Interviewer: The target is the GpW protein from Hyphomicrobiales: MAWTQADIDALKRAIKTGARRVEYGSGETKRVVDYRSLAEMKEILADMEDEVAGPLAPQRTAITQFSRD

The starting antibody Fv, with VH and VL each numbered sequentially, is: VH: QVQLVQSGAEVKKPGASVKVSCKASGYTFTSYLMHWVRQAPGQGLEWMGTIEIKYGILNYAQKFQGRVSMTRDTSTSTVYMELSSLRYEDTAVYYCARDLYDPDDDDSLLIDHALDYWGQGTLVTVSS VL: QSVLTQPASVSGSPGQSITISCTGTSSDDDDGYGVSWYQQHPGKAPKLMIYEYSKRASGVSSRFSGSKSGNTASLTISGLQAEDEADYYCFSSQFGGDFVFGGGTKLTVL

The two are predicted to dock like this:
Amino acid sequence: MAWTQADIDALKRAIKTGARRVEYGSGETKRVVDYRSLAEMKEILADMEDEVAGPLAPQRTAITQFSRD
Amino acid sequence: QVQLVQSGAEVKKPGASVKVSCKASGYTFTSYLMHWVRQAPGQGLEWMGTIEIKYGILNYAQKFQGRVSMTRDTSTSTVYMELSSLRYEDTAVYYCARDLYDPDDDDSLLIDHALDYWGQGTLVTVSS
Amino acid sequence: QSVLTQPASVSGSPGQSITISCTGTSSDDDDGYGVSWYQQHPGKAPKLMIYEYSKRASGVSSRFSGSKSGNTASLTISGLQAEDEADYYCFSSQFGGDFVFGGGTKLTVL
């Protein structure tokens, strides 16, 4: 259920390829998600990166809530 | 020197399939994307799809979904495009083209998609 | 299907400047990828001239420049020469993964 670095890497590869279909996991746990847009994929990626960074994330990561200022 | 060398011209009948190869050299094959683009006689360029080489991630144009298959063989640095259920209007020159890639931009998801090197083209003629 | 609209033809005399437009339909999430421009002489593969709207590809003359305004990208060729006579195509993504070429513009140098 929790996102992993492998999931982040898979989503990044799809974004770089222009593909909206992403395979997560491997073997019997493999699943496929079809995203609607690049914007949706970028939002999910940000959520994944926040989750995987956890309590070790630098303070500036919270400050860099990107273009929301 | 980056080179993309494609297989030779083919003549096919309607309903057949064709498989065009594109052999890459002069760069790290697995670090780039490859596009397939076709051009019917007297017509413009038509994007068919893209394959990311390392993981085999595919992005097909809707028009070709269900008829096109793109694969690669990393041991020979070769990309393949197979088009099935050929019709007369599939007569065209088929190109492979490498996507421009910036490996130093780890934090950006904006990829400048530009086809910087092209194969010489493969003429596929569909004729009865 | 997304469309990039180019004029079918443009013409100019040697030494003049010409501009080719490429206009796309805007979408909610169409801000991910830039526009690139390709030159194609008869019987040859296309050649990359401009990418990311305005960056010249390696070895391309400074007579070629690109720009954007709104949903229109433009290719400008200054100091027209006979060898510039070719077909020109724009290329972009409209939906974060659906790539498309413009219809092409034939440039004639008179």
């Amino acid at each position: 259920m929790a996102w992993t670095q492998a999931d982040i890497d898979a989503l990044k590869r799809a974004i770089k390829t222009g593909a909206r279909r992403v395979e997560y996991g491997s073997g019997e746990t493999k699943r496929v998600v079809d995203y609607r847009s690049l914007a949706e994929m970028k939002e999910i990626l940000a959520d994944m990166e926040d989750e995987v960074a956890g309590p070790l994330a630098p303070q500036r990561t919270a400050i860099t809530q990107f273009s929301r200022d | 020197q980056v080179q993309l060398v494609q297989s030779g011209a083919e003549v096919k009948k309607p309903g057949a399939s064709v498989k065009v190869s594109c052999k890459a050299s002069g760069y790290t094959f697995t670090s780039y994307l490859m596009h397939w683009v076709r051009q019917a006689p007297g017509q413009g360029l038509e994007w068919m799809g893209t394959i990311e080489i390392k993981y085999g991630i595919l992005n097909y144009a809707q028009k070709f979904q269900g008829r096109v298959s793109m694969t690669r063989d990393t041991s020979t640095s070769t990309v393949y495009m197979e088009l099935s259920s050929l019709r007369y209007e599939d007569t065209a020159v088929y190109y492979c083209a490498r996507d421009l890639y910036d490996p130093d931009d780890d934090d950006s998801l904006l990829i400048d998609h530009a086809l910087d090197y092209w194969g010489q083209g493969t003429l596929v003629t569909v004729s009865s | 299907q997304s469309v990039l609209t180019q004029p079918a033809s443009v013409s100019g005399s040697p030494g003049q400047s010409i501009t080719i437009s490429c206009t796309g339909t805007s979408s909610d999430d169409d801000d991910g990828y830039g526009v690139s421009w390709y030159q194609q002489h008869p019987g040859k593969a296309p050649k990359l001239m401009i990418y990311e709207y305005s960056k010249r590809a390696s070895g391309v003359s400074s007579r070629f420049s690109g720009s954007k305004s709104g949903n229109t990208a433009s290719l400008t060729i200054s100091g027209l020469q006979a060898e510039d006579e070719a077909d020109y195509y724009c290329f972009s993504s409209q939906f974060g993964g659906d790539f498309v070429f413009g219809g092409g513009t034939k440039l004639t140098v008179l």

Designer: Every structure and outcome here is a computed prediction, and none is confirmed by experiment.

Interviewer: The first step is VH Leu33Asn/Thr50Ala with VL Asp29Glu. How does it fare?

Designer: It underperforms the starting design in silico and is dropped. Neither design can be placed reliably on the target, so contacts offer no explanation.

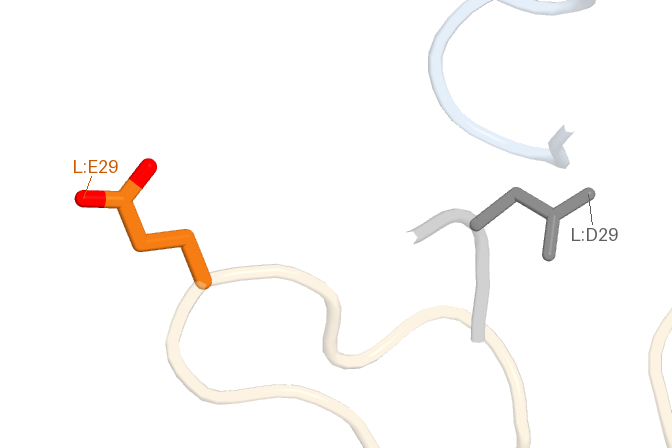
VL Asp29Glu is overlaid with the old side chain gray and the new one orange, and no target residue, otherwise blue, is near enough to draw. Here and below, any dashes link polar atoms that lie close in one sampled model; the discussion ignores those that don't recur across predictions.

Interviewer: What about VH Lys54Tyr?

Designer: In silico it far outperforms the start, becoming the best design so far. A definite pose emerges, with Tyr54 of CDR-H2 against target Arg13. Replacing a positive charge with an aromatic ring probably suits that arginine.

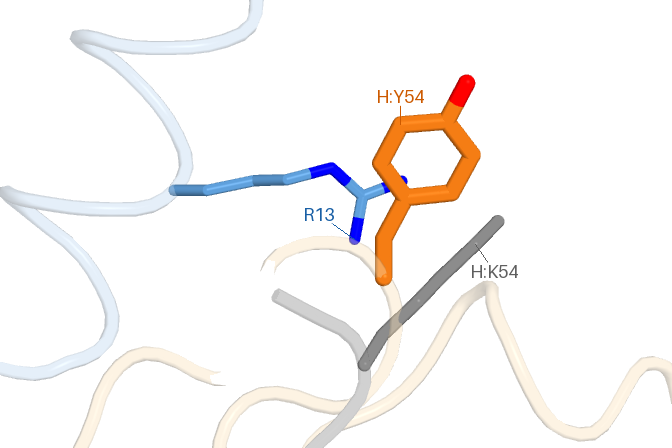
VH Lys54Tyr is shown beside target Arg13.

Interviewer: And VH Asp99Gly?

Designer: That underperforms the best design so far by a wide margin in silico. Asp99 in CDR-H3 forms a salt bridge with target Lys16. Glycine cannot pair with that charge, which may be why the pose becomes uncertain.

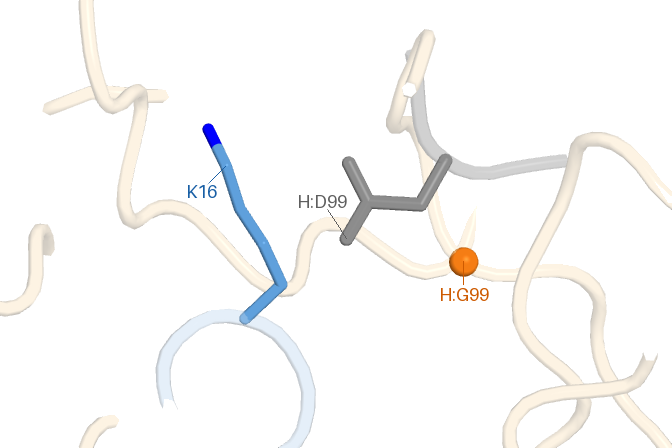
VH Asp99Gly is shown with target Lys16.

Interviewer: What comes of VH Met34Ile/Tyr54Lys/Leu115Phe?

Designer: The combination underperforms in silico. Positions 34 and 115 make no lasting target contact before or after, while Lys54 puts a positive charge against target Arg13. The pose shifts: VH Ile111 reaches target Ile15, and the VL Gly96 backbone trades its hydrogen bond with target Gly18 for one with Arg20. Repulsion is a plausible cause, though this step does not isolate it.

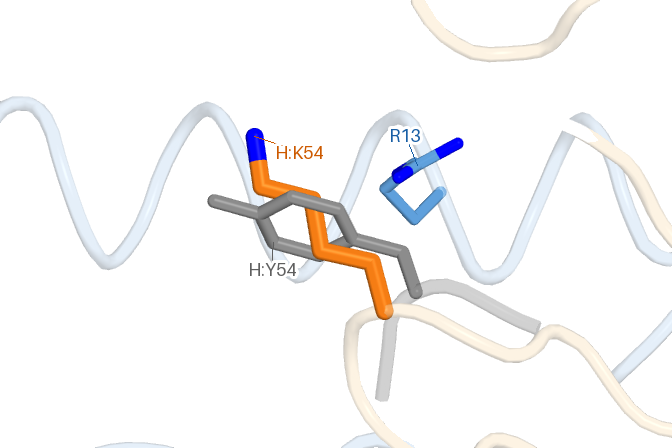
VH Tyr54Lys appears next to target Arg13.

Interviewer: How about VH Tyr54Ser/Ile57Val/Leu100Met?

Designer: It underperforms heavily in silico, with no dependable pose. Beforehand, Tyr54 rests on target Arg13, Ile57 covers target Arg13, Ala14 and Thr17, and the Leu100 backbone hydrogen-bonds to target Lys16. The smaller CDR-H2 side chains may cover that helix too thinly.

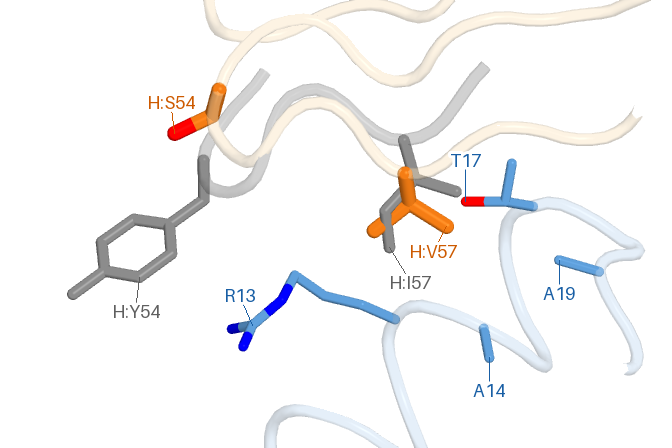
VH Tyr54Ser/Ile57Val is shown with target Arg13, Ala14, Thr17 and Ala19.

Interviewer: What does VH Leu110Tyr/Asp112Phe with VL Phe99Asp do?

Designer: It roughly matches the best design so far in silico and is not kept. VH position 110 exchanges packing on target Lys12 for a glancing contact with Lys16. VH position 112 loses its backbone hydrogen bond to that lysine, and VL position 99 leaves target Gly18. Meanwhile VH Thr50 replaces VH Leu33 against target Thr17. The contacts do not make clear why these losses cost so little.

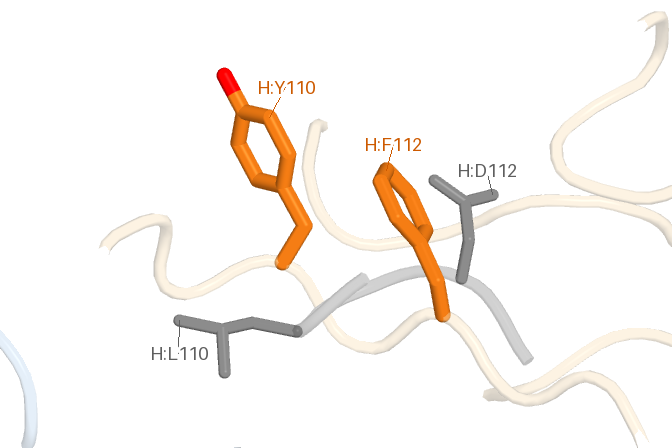
VH Leu110Tyr/Asp112Phe is shown with the old binder laid onto the new pose.

Interviewer: And VL Phe95Tyr?

Designer: In silico, it underperforms badly. Phe95 in CDR-L3 nestles among target Arg20, Arg36, Ser37, Leu38 and Met41, whereas the tyrosine variant has no settled placement. The added hydroxyl may lack room or a hydrogen-bond partner there.

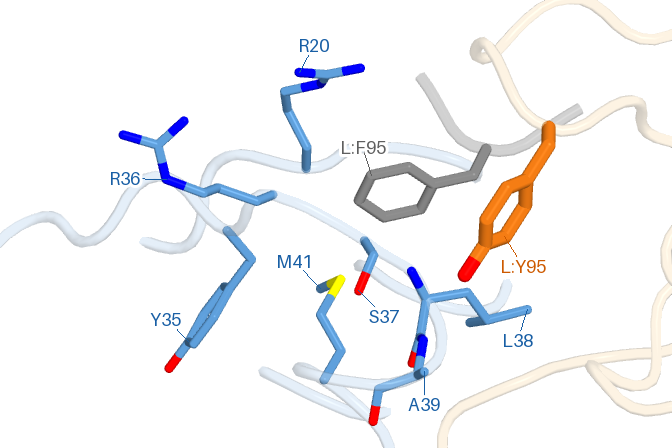
VL Phe95Tyr is laid onto the earlier pose near target Arg20, Arg36, Ser37, Leu38 and Met41.

Interviewer: What happens with VH Glu52Tyr?

Designer: This substitution greatly underperforms in silico. Tyrosine still lies against target Arg13, but glutamate's salt bridge to it is gone. The pose shifts, and VL Phe95 comes away from target Arg20, Leu38 and Met41. Packing alone seems a poor replacement for that charge pair.

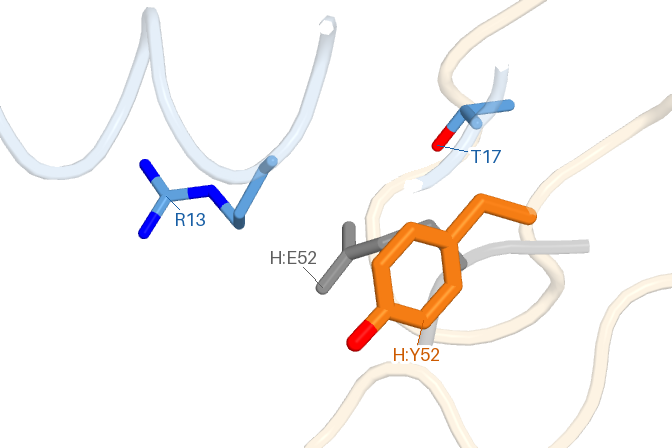
VH Glu52Tyr is shown with target Arg13 and Thr17.

Interviewer: How does VH Asp99Gly/Pro103Leu with VL Gly96Ser fare?

Designer: It outperforms in silico, and all three substitutions carry forward. VH position 99 loses its salt bridge with target Lys16. However, where VH Pro103 only grazes target Lys12, Leu103 lies against target Arg13 and Lys16 and hydrogen-bonds to the latter through its backbone. VL position 96 gives up its backbone bond with target Gly18 and just brushes Arg20. Elsewhere, VH Asn59 settles on target Gly18, and the VL Phe95 backbone bonds to target Arg20. Since Asp99Gly alone is very costly, one or both companions presumably compensate.

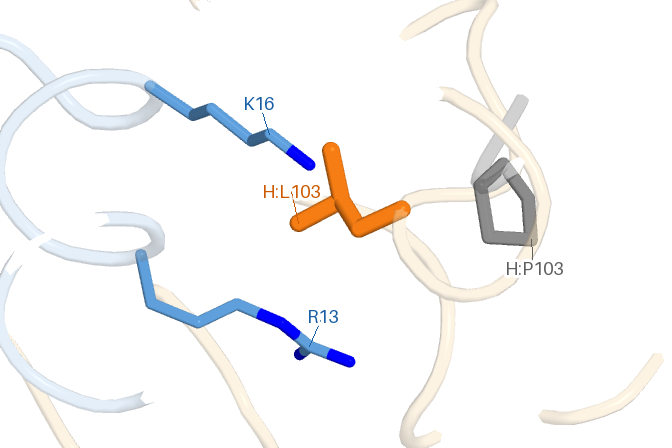
VH Pro103Leu is overlaid on the new pose with target Arg13 and Lys16.

Interviewer: What about VH Leu33Arg/Glu52Asp/Tyr55Pro?

Designer: Against the new best design so far, it underperforms sharply in silico and has no trustworthy pose. Leu33 and Glu52 touch target Thr17, Glu52 pairs with target Arg13, and Tyr55 spans target Asp9, Ala10 and Arg13. The extra positive charge, shorter acid and missing ring could each contribute.

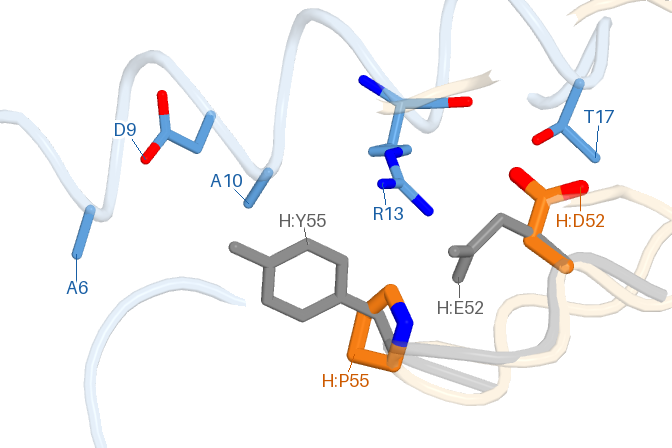
VH Glu52Asp/Tyr55Pro is laid onto the earlier pose with target Ala6, Asp9, Ala10, Arg13 and Thr17.

Interviewer: And VH Leu109Glu?

Designer: It underperforms by a large margin in silico. Leucine in this CDR-H3 position contacts target Lys12, Ile15 and Leu45. Glutamate keeps no stable contact, and the VH Asp106 backbone loses its hydrogen bond to target Lys16. A carboxylate is probably too costly to bury on this largely hydrophobic patch.

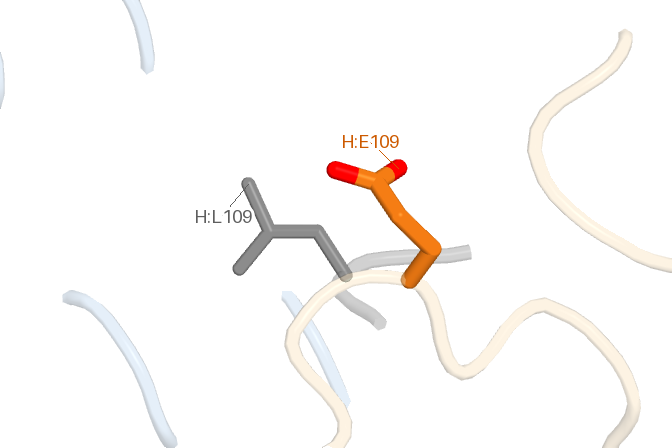
VH Leu109Glu is shown with the old binder laid onto the new pose.

Interviewer: What does VH Ser108Lys do?

Designer: The variant strongly underperforms in silico, and its placement is unresolved. Serine only skims target Lys16, so a long, positive side chain may crowd or repel that lysine.

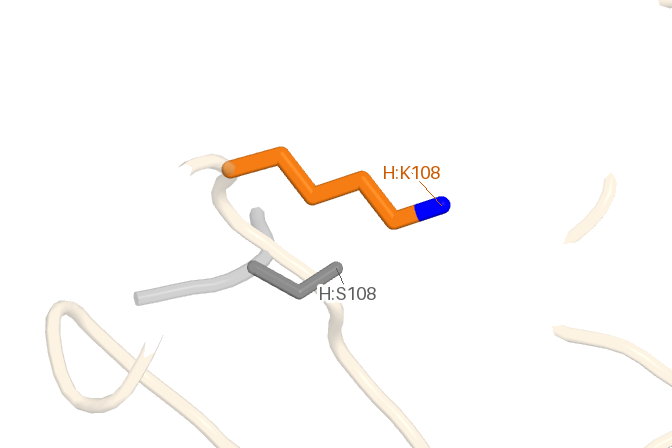
VH Ser108Lys is laid onto the earlier pose.

Interviewer: How about VH Tyr55Asn/Leu103Arg with VL Tyr33Val?

Designer: In silico it underperforms severely, leaving no clear pose. It removes the VH Tyr55 ring from target Asp9, Ala10 and Arg13, and puts a positive charge where VH Leu103 meets target Arg13 and Lys16. It also removes VL Tyr33 of CDR-L1, which touches target Leu38 and hydrogen-bonds to the target Ile15 backbone. Any of these could matter.

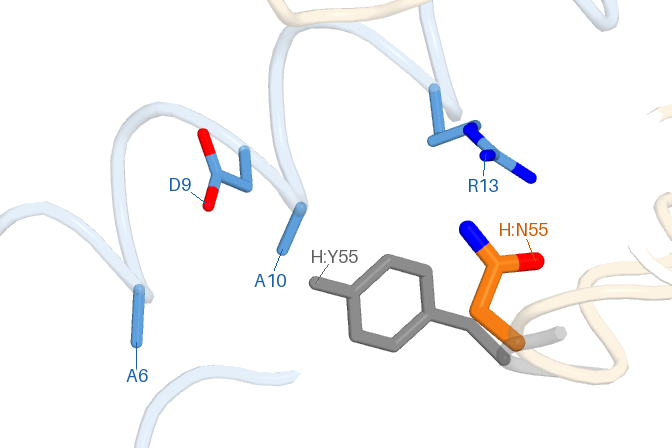
VH Tyr55Asn is laid onto the earlier pose with target Ala6, Asp9, Ala10 and Arg13.

Interviewer: What comes of VH Leu103Tyr?

Designer: It falls far behind, underperforming in silico with no reliable placement. Leucine fits against target Arg13 and Lys16, where a larger, rigid ring may not.

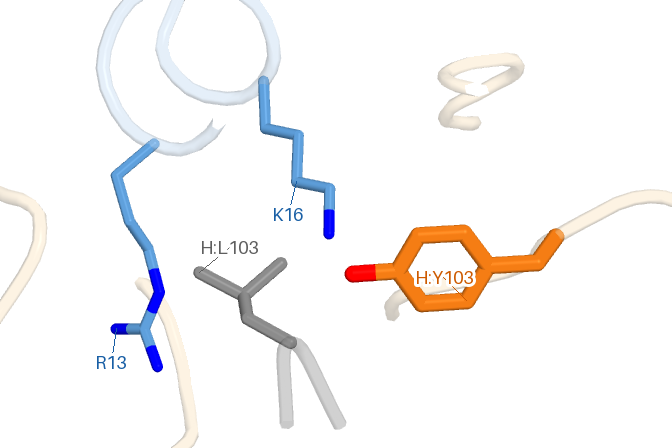
VH Leu103Tyr is laid onto the earlier pose beside target Arg13 and Lys16.

Interviewer: And VH Ile111Trp?

Designer: That underperforms in silico. Isoleucine leans on target Lys16, while tryptophan instead hydrogen-bonds to the target Ile15 backbone. The VL Phe95 backbone also loses its bond to target Arg20, and the new bond apparently does not repay these losses.

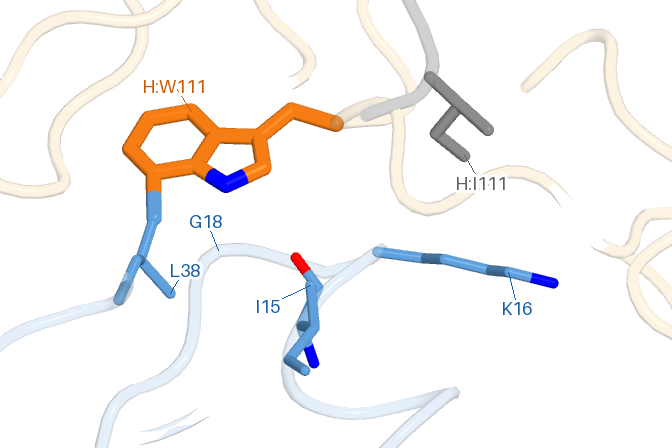
VH Ile111Trp is shown with target Ile15, Lys16, Gly18 and Leu38.

Interviewer: How does VH Leu109Ile fare?

Designer: Isoleucine underperforms in silico, though less than glutamate does. It keeps target Ile15 and Leu45 and exchanges target Lys12 for Lys42. Staying hydrophobic seems to limit the cost, but the contacts do not explain the preference for leucine.

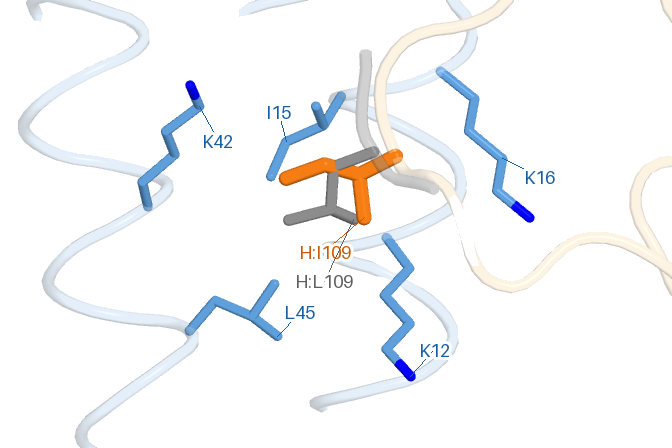
VH Leu109Ile is shown with target Lys12, Ile15, Lys16, Lys42 and Leu45.

Interviewer: What about VH Asn59Gly/Leu103Met with VL Ser96Gly?

Designer: This step underperforms drastically in silico, and the pose is undetermined. Glycine removes the VH Asn59 amide that hydrogen-bonds to the backbone of target Thr17 and Gly18. Methionine puts a more flexible chain at the position facing target Arg13 and Lys16, and the VL serine that brushes target Arg20 is gone. Their effects cannot be separated.

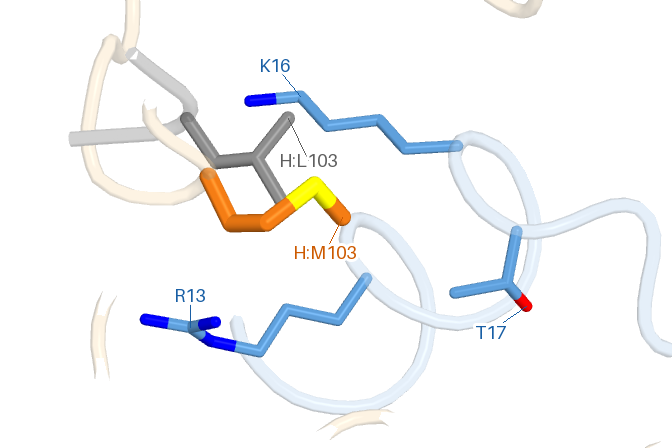
VH Leu103Met is shown with target Arg13, Lys16 and Thr17.

Interviewer: And VH Leu110Thr?

Designer: It outperforms the best design so far in silico and is kept. Leucine makes only faint contact with target Leu38 and Lys42, whereas the Thr110 backbone hydrogen-bonds to target Lys16. The smaller residue may help CDR-H3 settle around that lysine.

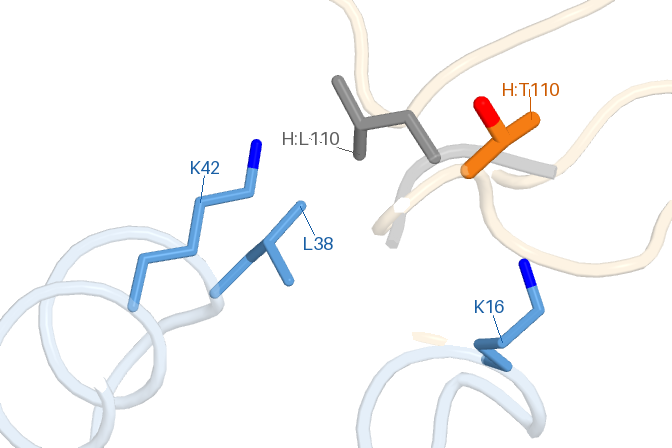
VH Leu110Thr is shown with target Lys16, Leu38 and Lys42.

Interviewer: Which design is best overall?

Designer: The one carrying VH Lys54Tyr/Asp99Gly/Pro103Leu/Leu110Thr and VL Gly96Ser. It far outperforms the start in silico, and its interface is predicted with moderate confidence. Its sequence is: VH: QVQLVQSGAEVKKPGASVKVSCKASGYTFTSYLMHWVRQAPGQGLEWMGTIEIYYGILNYAQKFQGRVSMTRDTSTSTVYMELSSLRYEDTAVYYCARGLYDLDDDDSLTIDHALDYWGQGTLVTVSS VL: QSVLTQPASVSGSPGQSITISCTGTSSDDDDGYGVSWYQQHPGKAPKLMIYEYSKRASGVSSRFSGSKSGNTASLTISGLQAEDEADYYCFSSQFSGDFVFGGGTKLTVL

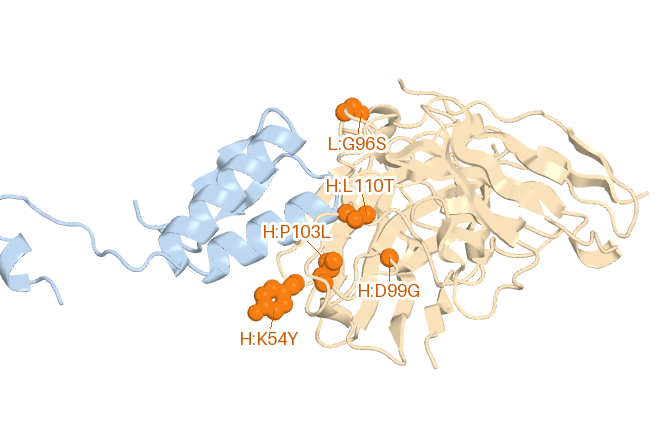
The final complex shows the target in pale blue, the binder in pale orange and side chains changed from the start as orange spheres.

Interviewer: What does this target want from a binder?

Designer: The predictions favor surrounding target Arg13 and Lys16 with acids, backbone hydrogen bonds and close packing. VH Glu52 and Asp104 pair with the arginine, while VH Tyr55 and Ile57 cover its helix. The lysine meets VH Asp106 and the backbones of VH Ser108, Thr110 and Asp112, and VH Leu103 lies against both basic residues. Tyrosine is preferred over lysine at VH position 54, although it is not among the final contacts.

They also favor leucine at VH position 109 against target Ile15 and Leu45, and phenylalanine at VL position 95 beside target Arg20. VH Leu33, Thr50 and Asn59 around target Thr17, and VL Tyr33 on target Leu38, look worth keeping, though none is tested alone. They disfavor positive charges near target Arg13 and Lys16, an acid on the hydrophobic patch, and bulky aromatic replacements at VH positions 52, 103 and 111.